# Side-chain changes in a minibinder against Dabb

The starting design was a 78-residue, four-helix minibinder set against the strands and neighbouring loops of Dabb, a stress responsive alpha-beta barrel domain protein from Aquitalea.

Target sequence: MLQHSVLIRFLPAATAEDIARISQHLASLSRQIPDILTLGGGPDVSPDVSPEGLQHGFTHGWLVQFVDAAARDAYLIHPAYQACVATLKPFVDDVLVCDFAVN

Starting design: GEEELIAATREFMMEMYPNLMRLAKEPELARSERENYERIFRDAGPEYFRAQLEEFRRRPKVMRLVREVAEGRRARAQ

The predicted pose of the binder on its target:
Amino acid sequence: MLQHSVLIRFLPAATAEDIARISQHLASLSRQIPDILTLGGGPDVSPDVSPEGLQHGFTHGWLVQFVDAAARDAYLIHPAYQACVATLKPFVDDVLVCDFAVN
Amino acid sequence: GEEELIAATREFMMEMYPNLMRLAKEPELARSERENYERIFRDAGPEYFRAQLEEFRRRPKVMRLVREVAEGRRARAQ
């Protein structure tokens, strides 16, 4: 299993409506891309943030699981994913990607 | 050296991934996932973190954070 983990910091100009639309677009990828085992994400809702430095101002994140790295690589070039990124990109200040194996 | 970075990689993952798991939709699921990954990283051996360090080396933003952890470890070790 491969965990594809993405933290997002949105630009100040991004409205709640913009973020909601982007979140809905990202959520729809699970229906369009068969290699996705699970997909979830949204705002940071935890009451405990420790240590604060590791967040680095990121406010949202997305967790996508794949059977292996090949499935993740296929996802990253999938047209539905690329269309989603094009919609997201104008609203994003920074992205941090940390992928890791869980088996 | 490499051994220092491997240890820093482990510490970074132990701290980073509880934050990632807070992003799940359900608080109880987020807590369960966080505890599971913390256990996995706590029990993993150096070879797991060496492989993870090689992945992180391809990502300059992540490597900056790992090096900050290594600096903190060095400062605490005196």

Helix 1 laid Phe12, Met13, Met16 and Leu20 across a mostly hydrophobic surface that included target Leu7, Leu63, Leu96, Cys98 and Phe100. Helix 2 reached target Gln3 and Gln65, while helices 3 and 4 hydrogen-bonded to the target backbone at Val95, Asp99 and Ala101.

The structures and binding effects described here, however plausible, are predictions and were not measured. Each step was compared with the parent, meaning the best design up to that point. Residues belong to the binder unless assigned to the target.

## Step 1: L23F

Leu23, in helix 1, rested against target Asp44, His60 and Gly61. Our model estimated that L23F greatly boosted binding. Phe23 kept those partners and added target Leu7 and Pro43, while neighbouring Arg22 gained a backbone hydrogen bond to target Val45. The larger ring probably filled space between loop and strand that leucine had left open. This variant became the parent.

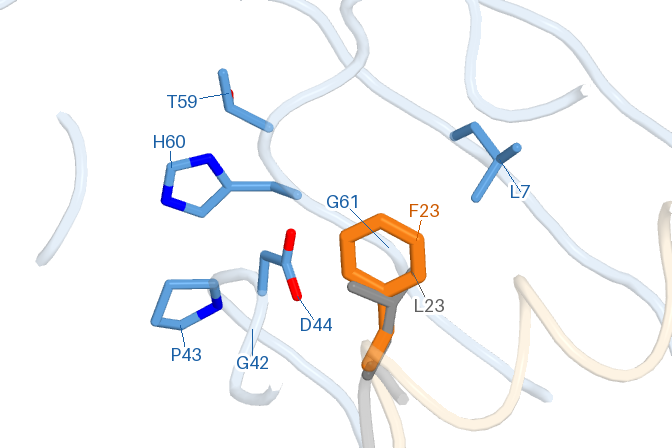
L23F near target Leu7, Pro43, Asp44 and His60, with the old side chain in gray, the new one in orange and target residues in blue. Dashes in these pictures mark polar contacts in a single prediction; some don't hold up in repeat predictions, and the text doesn't count them.

## Step 2: N36Q/R59N

Asn36 in helix 2 touched target Val102, and Arg59, in the loop after helix 3, lay against target Val97. When modeled, N36Q/R59N appeared to impair binding severely. Gln36 had no lasting contact, and Asn59 traded packing for a hydrogen bond to the backbone of target Val97. Lost packing at either site could have been responsible, and both changes were dropped.

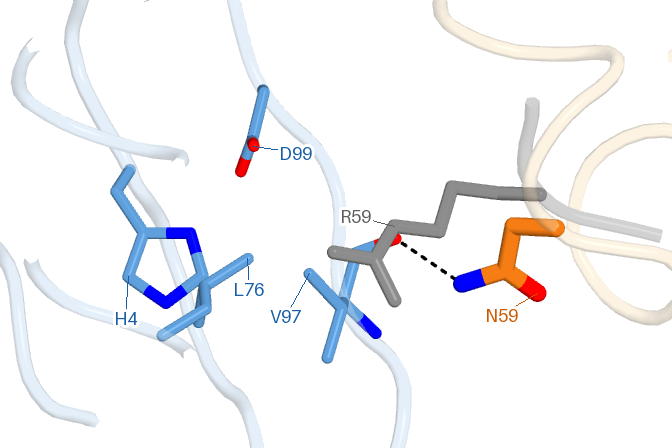
R59N beside target His4, Leu76, Val97 and Asp99.

## Step 3: Y37F

Tyr37 in helix 2 had bonded to target Gln3 and Gln65 at the start, but had no stable partner in the parent. The computed call for Y37F was that binding went up. Phe37 also lacked a steady contact, although Glu33 now engaged those glutamines and Met16 reached target Phe100. The benefit may have been indirect, perhaps from removing an unsatisfied hydroxyl. Y37F was carried forward.

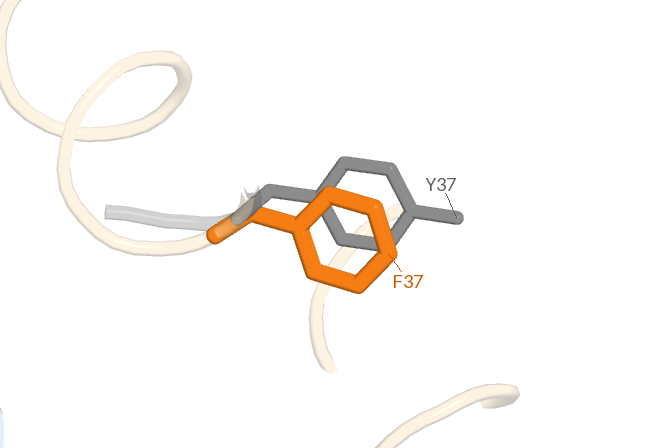
Y37F, with no target residue near enough to be drawn.

## Step 4: L20P/Y48E

Leu20 in helix 1 sat on target Ser5, Leu7 and Phe100, while Tyr48 in helix 3 packed against target Ala101 and bonded to its backbone. With L20P/Y48E, predicted affinity fell sharply, and the binder could not be placed reliably. Proline tends to break helices, and glutamate cannot replace an aromatic ring, so either could have done the damage. The parent was retained.

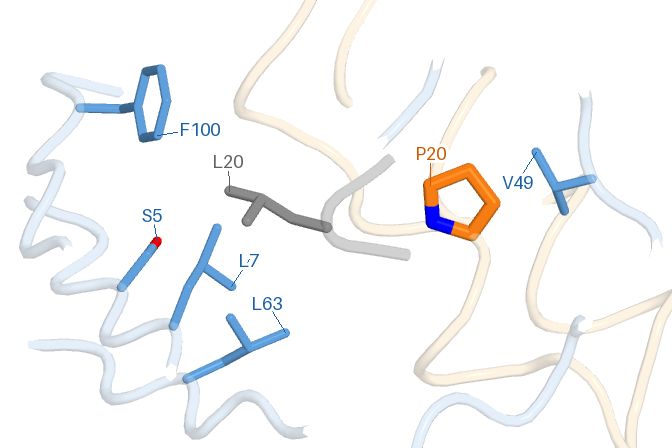
L20P laid onto the parent's pose, near target Ser5, Leu7, Leu63 and Phe100.

## Step 5: L29V

Leu29 in helix 2 contacted target Thr38, Gly40 and Leu63. Our model estimated that L29V left binding about the same. The shorter valine only grazed target Leu63, suggesting that close packing here contributed little. The change was not kept.

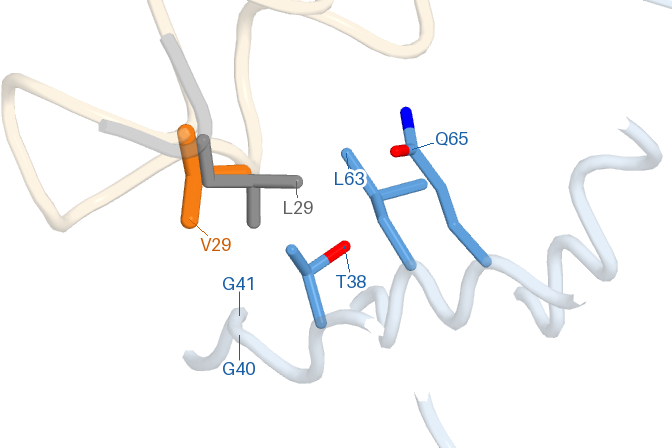
L29V beside target Thr38, Gly40 and Leu63.

## Step 6: M21R

Met21 in helix 1 made only glancing contact with target Val45. In the model, M21R appeared to weaken binding greatly. No dependable pose emerged, and the change was dropped. So faint a contact did not explain the loss, though arginine may have disturbed the binder's own packing.

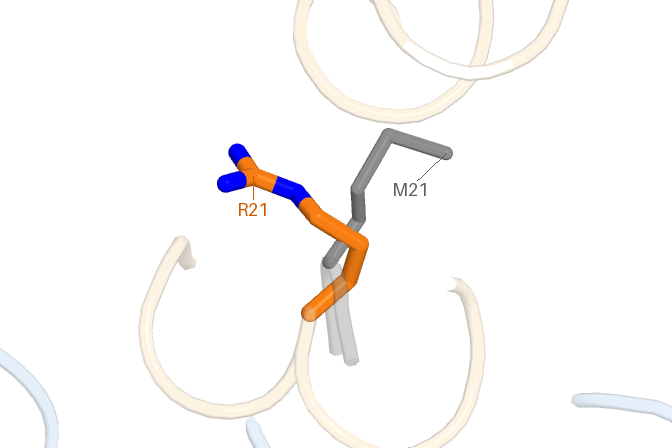
M21R laid onto the parent's pose, with no target residue within drawing distance.

## Step 7: Q52M

Gln52 in helix 3 hydrogen-bonded to the backbone of target Asp99 and Ala101 and leaned on target Phe100. The prediction for Q52M was that binding went far down, with the binder's placement uncertain. Methionine is similar in size but lacks the amide, so it probably left those backbone groups without partners. Gln52 stayed.

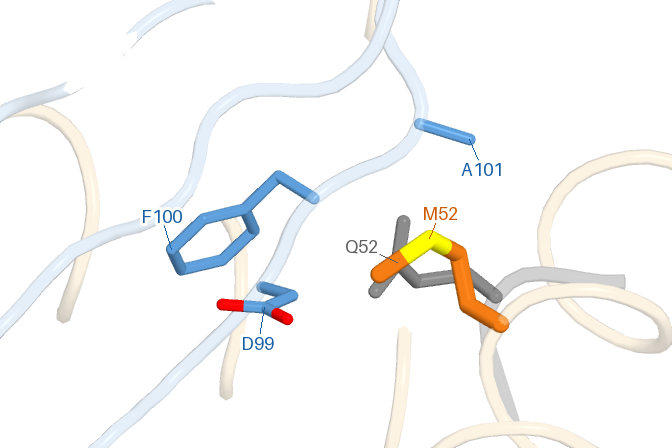
Q52M superimposed on the parent's pose, beside target Asp99, Phe100 and Ala101.

## Step 8: N19E/L29M

Asn19 in helix 1 touched target Leu54, and Leu29 lay on target Thr38, Gly40 and Leu63. With N19E/L29M, expected affinity stayed about where it was. Glu19 still met target Leu54, and Met29 exchanged target Thr38 for Leu39. Packing gained and lost elsewhere may have balanced out. Neither change was adopted.

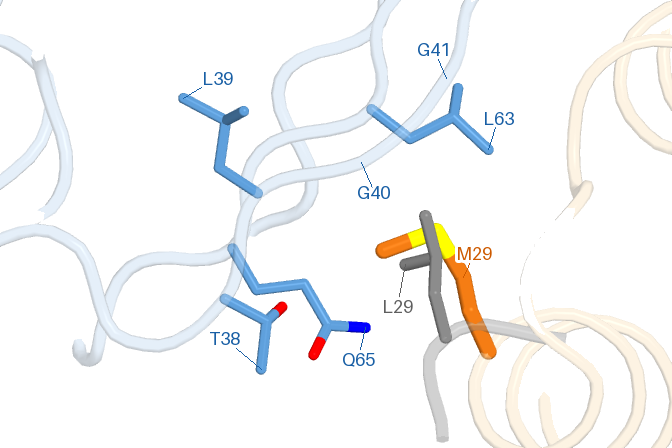
L29M near target Thr38, Leu39, Gly40 and Leu63.

## Step 9: Y48V

Tyr48, which held target Ala101 through packing and a bond to its backbone, was now changed alone. Our model estimated that Y48V greatly diminished binding. Valine made no persistent target contact, presumably because it was too short and had no hydroxyl to offer. The tyrosine was retained.

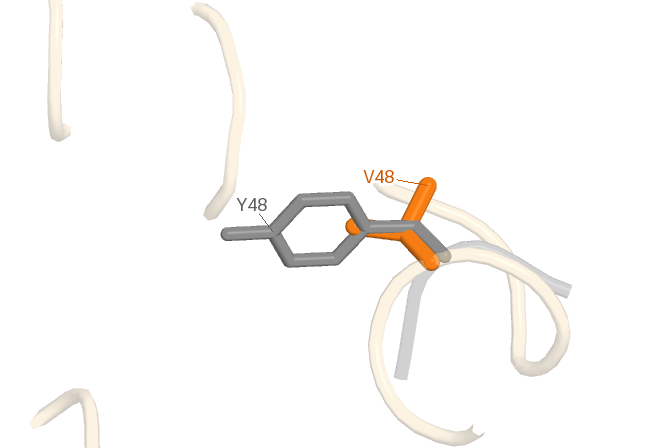
Y48V with the parent binder laid onto the new pose and no target residue close enough to draw.

## Step 10: L20E

Leu20 was also changed alone, at its seat on target Ser5, Leu7 and Phe100. As modeled, L20E appeared to impair binding severely and gave no trustworthy pose. Burying a carboxylate against this largely nonpolar surface would probably strip away its water without supplying a countercharge. The change was discarded.

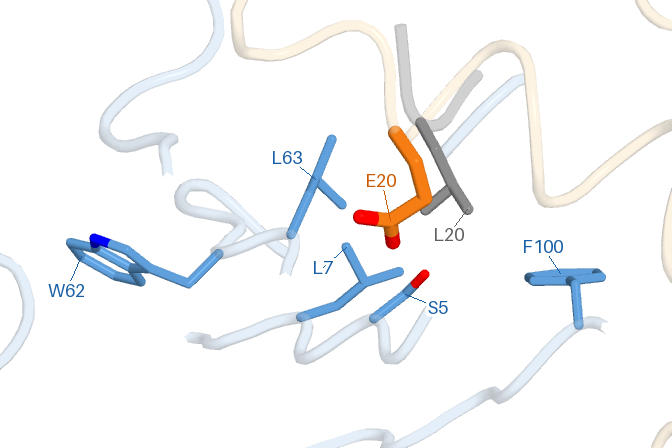
L20E laid onto the parent's pose, near target Ser5, Leu7, Leu63 and Phe100.

## Step 11: R22V/R59L

Arg22 in helix 1 lay along a target loop, forming a salt bridge with its Asp44, a backbone bond with its Val45 and contacts with its Ser46 and Val49. Arg59 touched target Val97. The computed verdict on R22V/R59L was that binding went steeply down, with no reliable pose. Losing the salt bridge was a plausible cause, but the two changes were not separated. Both arginines stayed.

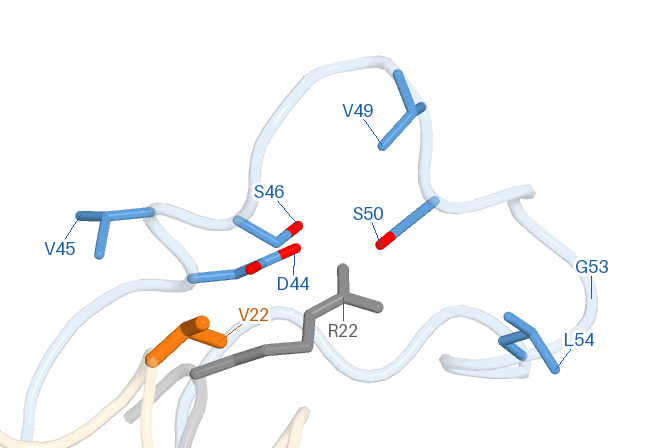
R22V beside target Asp44, Val45, Ser46 and Val49.

## Step 12: R59D

Arg59 rested on target Val97, and in the starting design had also paired with target Asp99. With R59D, predicted affinity fell. Asp59 scarcely reached target Val97, and Glu26 lost its hold on target Gly40 and Gly41. A short acidic side chain probably packed poorly and may have been repelled by target Asp99. The parent was unchanged.

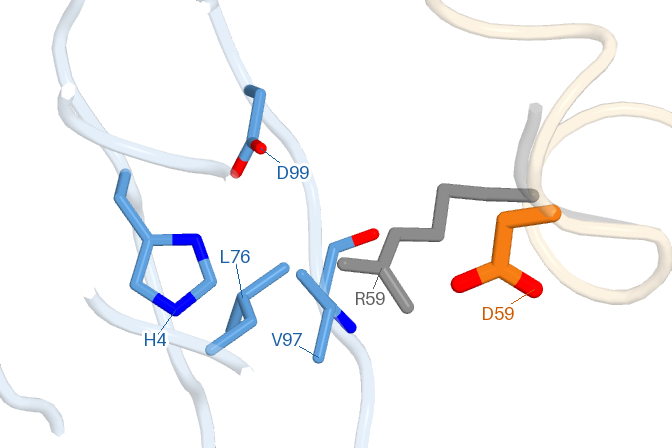
R59D near target His4, Leu76, Val97 and Asp99.

## Step 13: N19L/E33V

Asn19 touched target Leu54, while Glu33 in helix 2 hydrogen-bonded to target Gln3 and Gln65 and lay against target Leu63. Our model estimated that N19L/E33V boosted binding. Leu19 spread across target Leu7, Leu54 and Gln55, whereas Val33 only brushed the glutamate's former partners. Nearby, Phe23 gained target Phe58, and Leu20 lost target Ser5 and Leu7. Added hydrophobic burial may have outweighed the lost hydrogen bonds, though neither change could be credited alone. Both entered the parent.

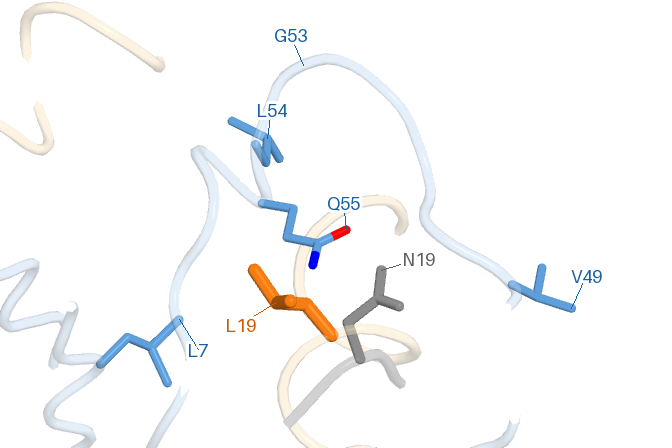
N19L beside target Leu7, Leu54 and Gln55.

## Step 14: E26Q

Glu26, in the loop after helix 1, touched target Gly40 and bonded to the backbone of target Gly41. When modeled, E26Q appeared to leave binding essentially unaffected. Glutamine made the same contacts, suggesting that they did not require a charge. Glu26 was retained.

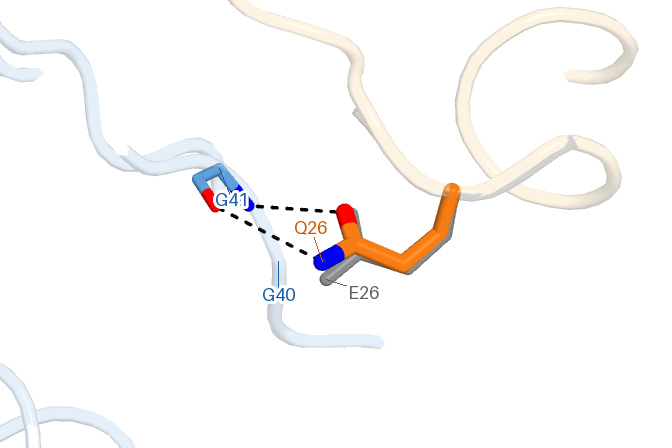
E26Q next to target Gly40 and Gly41.

## Step 15: L20M

In this parent, Leu20 rested only on target Phe100. The computed call for L20M was that binding stayed roughly flat. Met20 kept that contact and added target Ser5 and Leu63. Methionine apparently served as well as leucine, with its greater flexibility perhaps offsetting the extra packing. It was not carried forward.

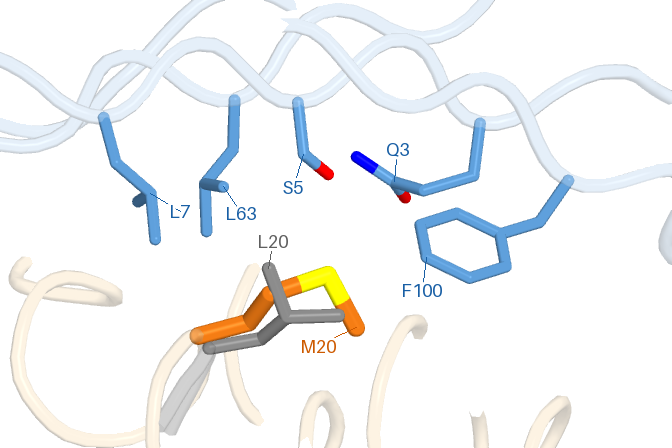
L20M among target Ser5, Leu7, Leu63 and Phe100.

## Step 16: V62I

Val62 in helix 4 sat against target Cys98. With V62I, modeled affinity remained about level. Isoleucine also reached target Leu96 and Val97, while Glu15 lost contact with target Leu54. Valine probably already supplied the useful packing here, and it stayed.

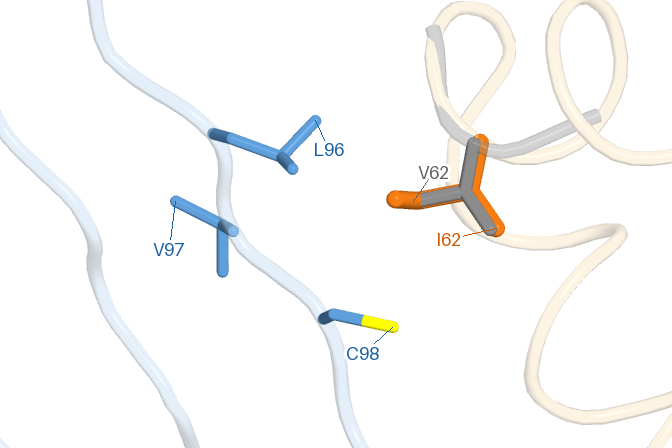
V62I beside target Leu96, Val97 and Cys98.

## Step 17: V33K

Val33 lightly touched target Gln3, Leu63 and Gln65. Our model estimated that V33K sharply diminished binding. Lys33 gained a hydrogen bond to target Gln3, but Phe23 lost target Phe58, and Glu26 lost target Gly40 and Gly41. Accommodating a long, positive side chain may have shifted the binder at a cost the new bond could not repay. The change was dropped.

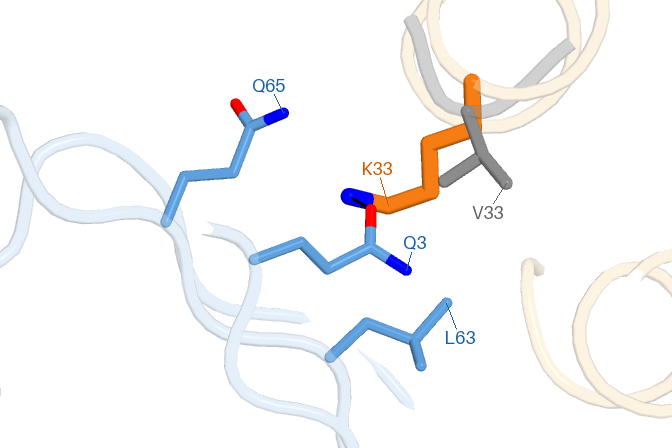
V33K near target Gln3, Leu63 and Gln65.

## Step 18: Q52Y/R58Q

Gln52 bonded to the backbone of target Asp99 and Ala101. Arg58, also in helix 3, formed a salt bridge with target Asp73 while lying near the like-charged target Arg72. In the model, Q52Y/R58Q appeared to impair binding. Tyr52 packed against target Phe100 and Ala101 and kept the bond to the latter, but lost the one to target Asp99. Gln58 had no regular partner. Either lost polar interaction could have mattered, and the pair was set aside.

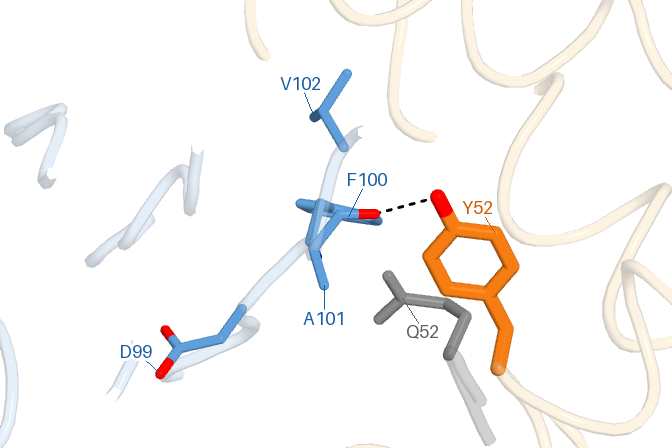
Q52Y beside target Asp99, Phe100, Ala101 and Val102.

## Step 19: L20I

Leu20 still lay against target Phe100. The prediction for L20I was that binding held about steady. Like methionine, isoleucine touched target Ser5, Leu63 and Phe100, suggesting that hydrophobic character mattered more here than exact shape. Leucine was kept.

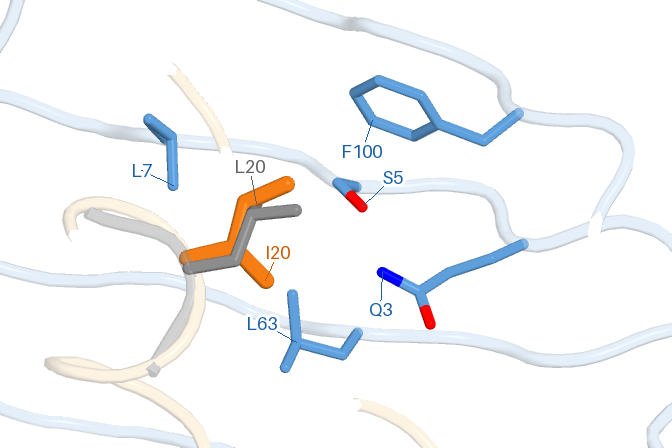
L20I among target Ser5, Leu7, Leu63 and Phe100.

## The best design: N19L/L23F/E33V/Y37F

The variant from step 13 ranked best overall, with a confidently modeled interface and far better predicted binding than the start.

Final sequence: GEEELIAATREFMMEMYPLLMRFAKEPELARSVRENFERIFRDAGPEYFRAQLEEFRRRPKVMRLVREVAEGRRARAQ

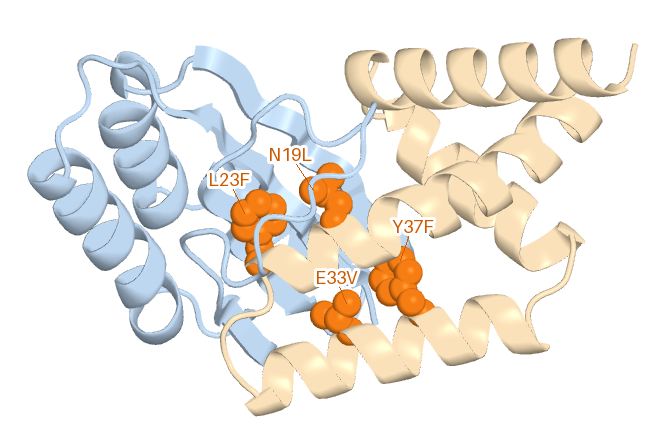
The whole final complex, with the target in pale blue, the binder in pale orange and the side chains of N19L/L23F/E33V/Y37F as orange spheres.

## What Dabb wants from a binder

The predictions favored a hydrophobic face on helix 1. The clearest gain came from phenylalanine at 23, between target Leu7, Pro43 and His60. Position 20, over target Phe100, accepted leucine, methionine or isoleucine. Leucine at 19 was favored together with valine at 33, and on helix 2 phenylalanine was preferred to tyrosine at 37.

Around that face, the predictions favored polar groups with the reach to meet the target backbone: Tyr48 at target Ala101, and Gln52 at target Asp99 and Ala101. They also supported keeping arginine at 59 and, on the weaker evidence of paired changes, at 22 and 58, opposite target Asp44 and Asp73. Positions 26, 29 and 62 tolerated conservative changes without benefit.

The changes to avoid, by these predictions, were acidic residues at 20 or 59, arginine at 21, lysine at 33, loss of the hydrogen-bonding side chains at 48 or 52, and probably proline within helix 1. Extra contacts alone did not ensure better predicted binding, especially when existing ones were given up in exchange.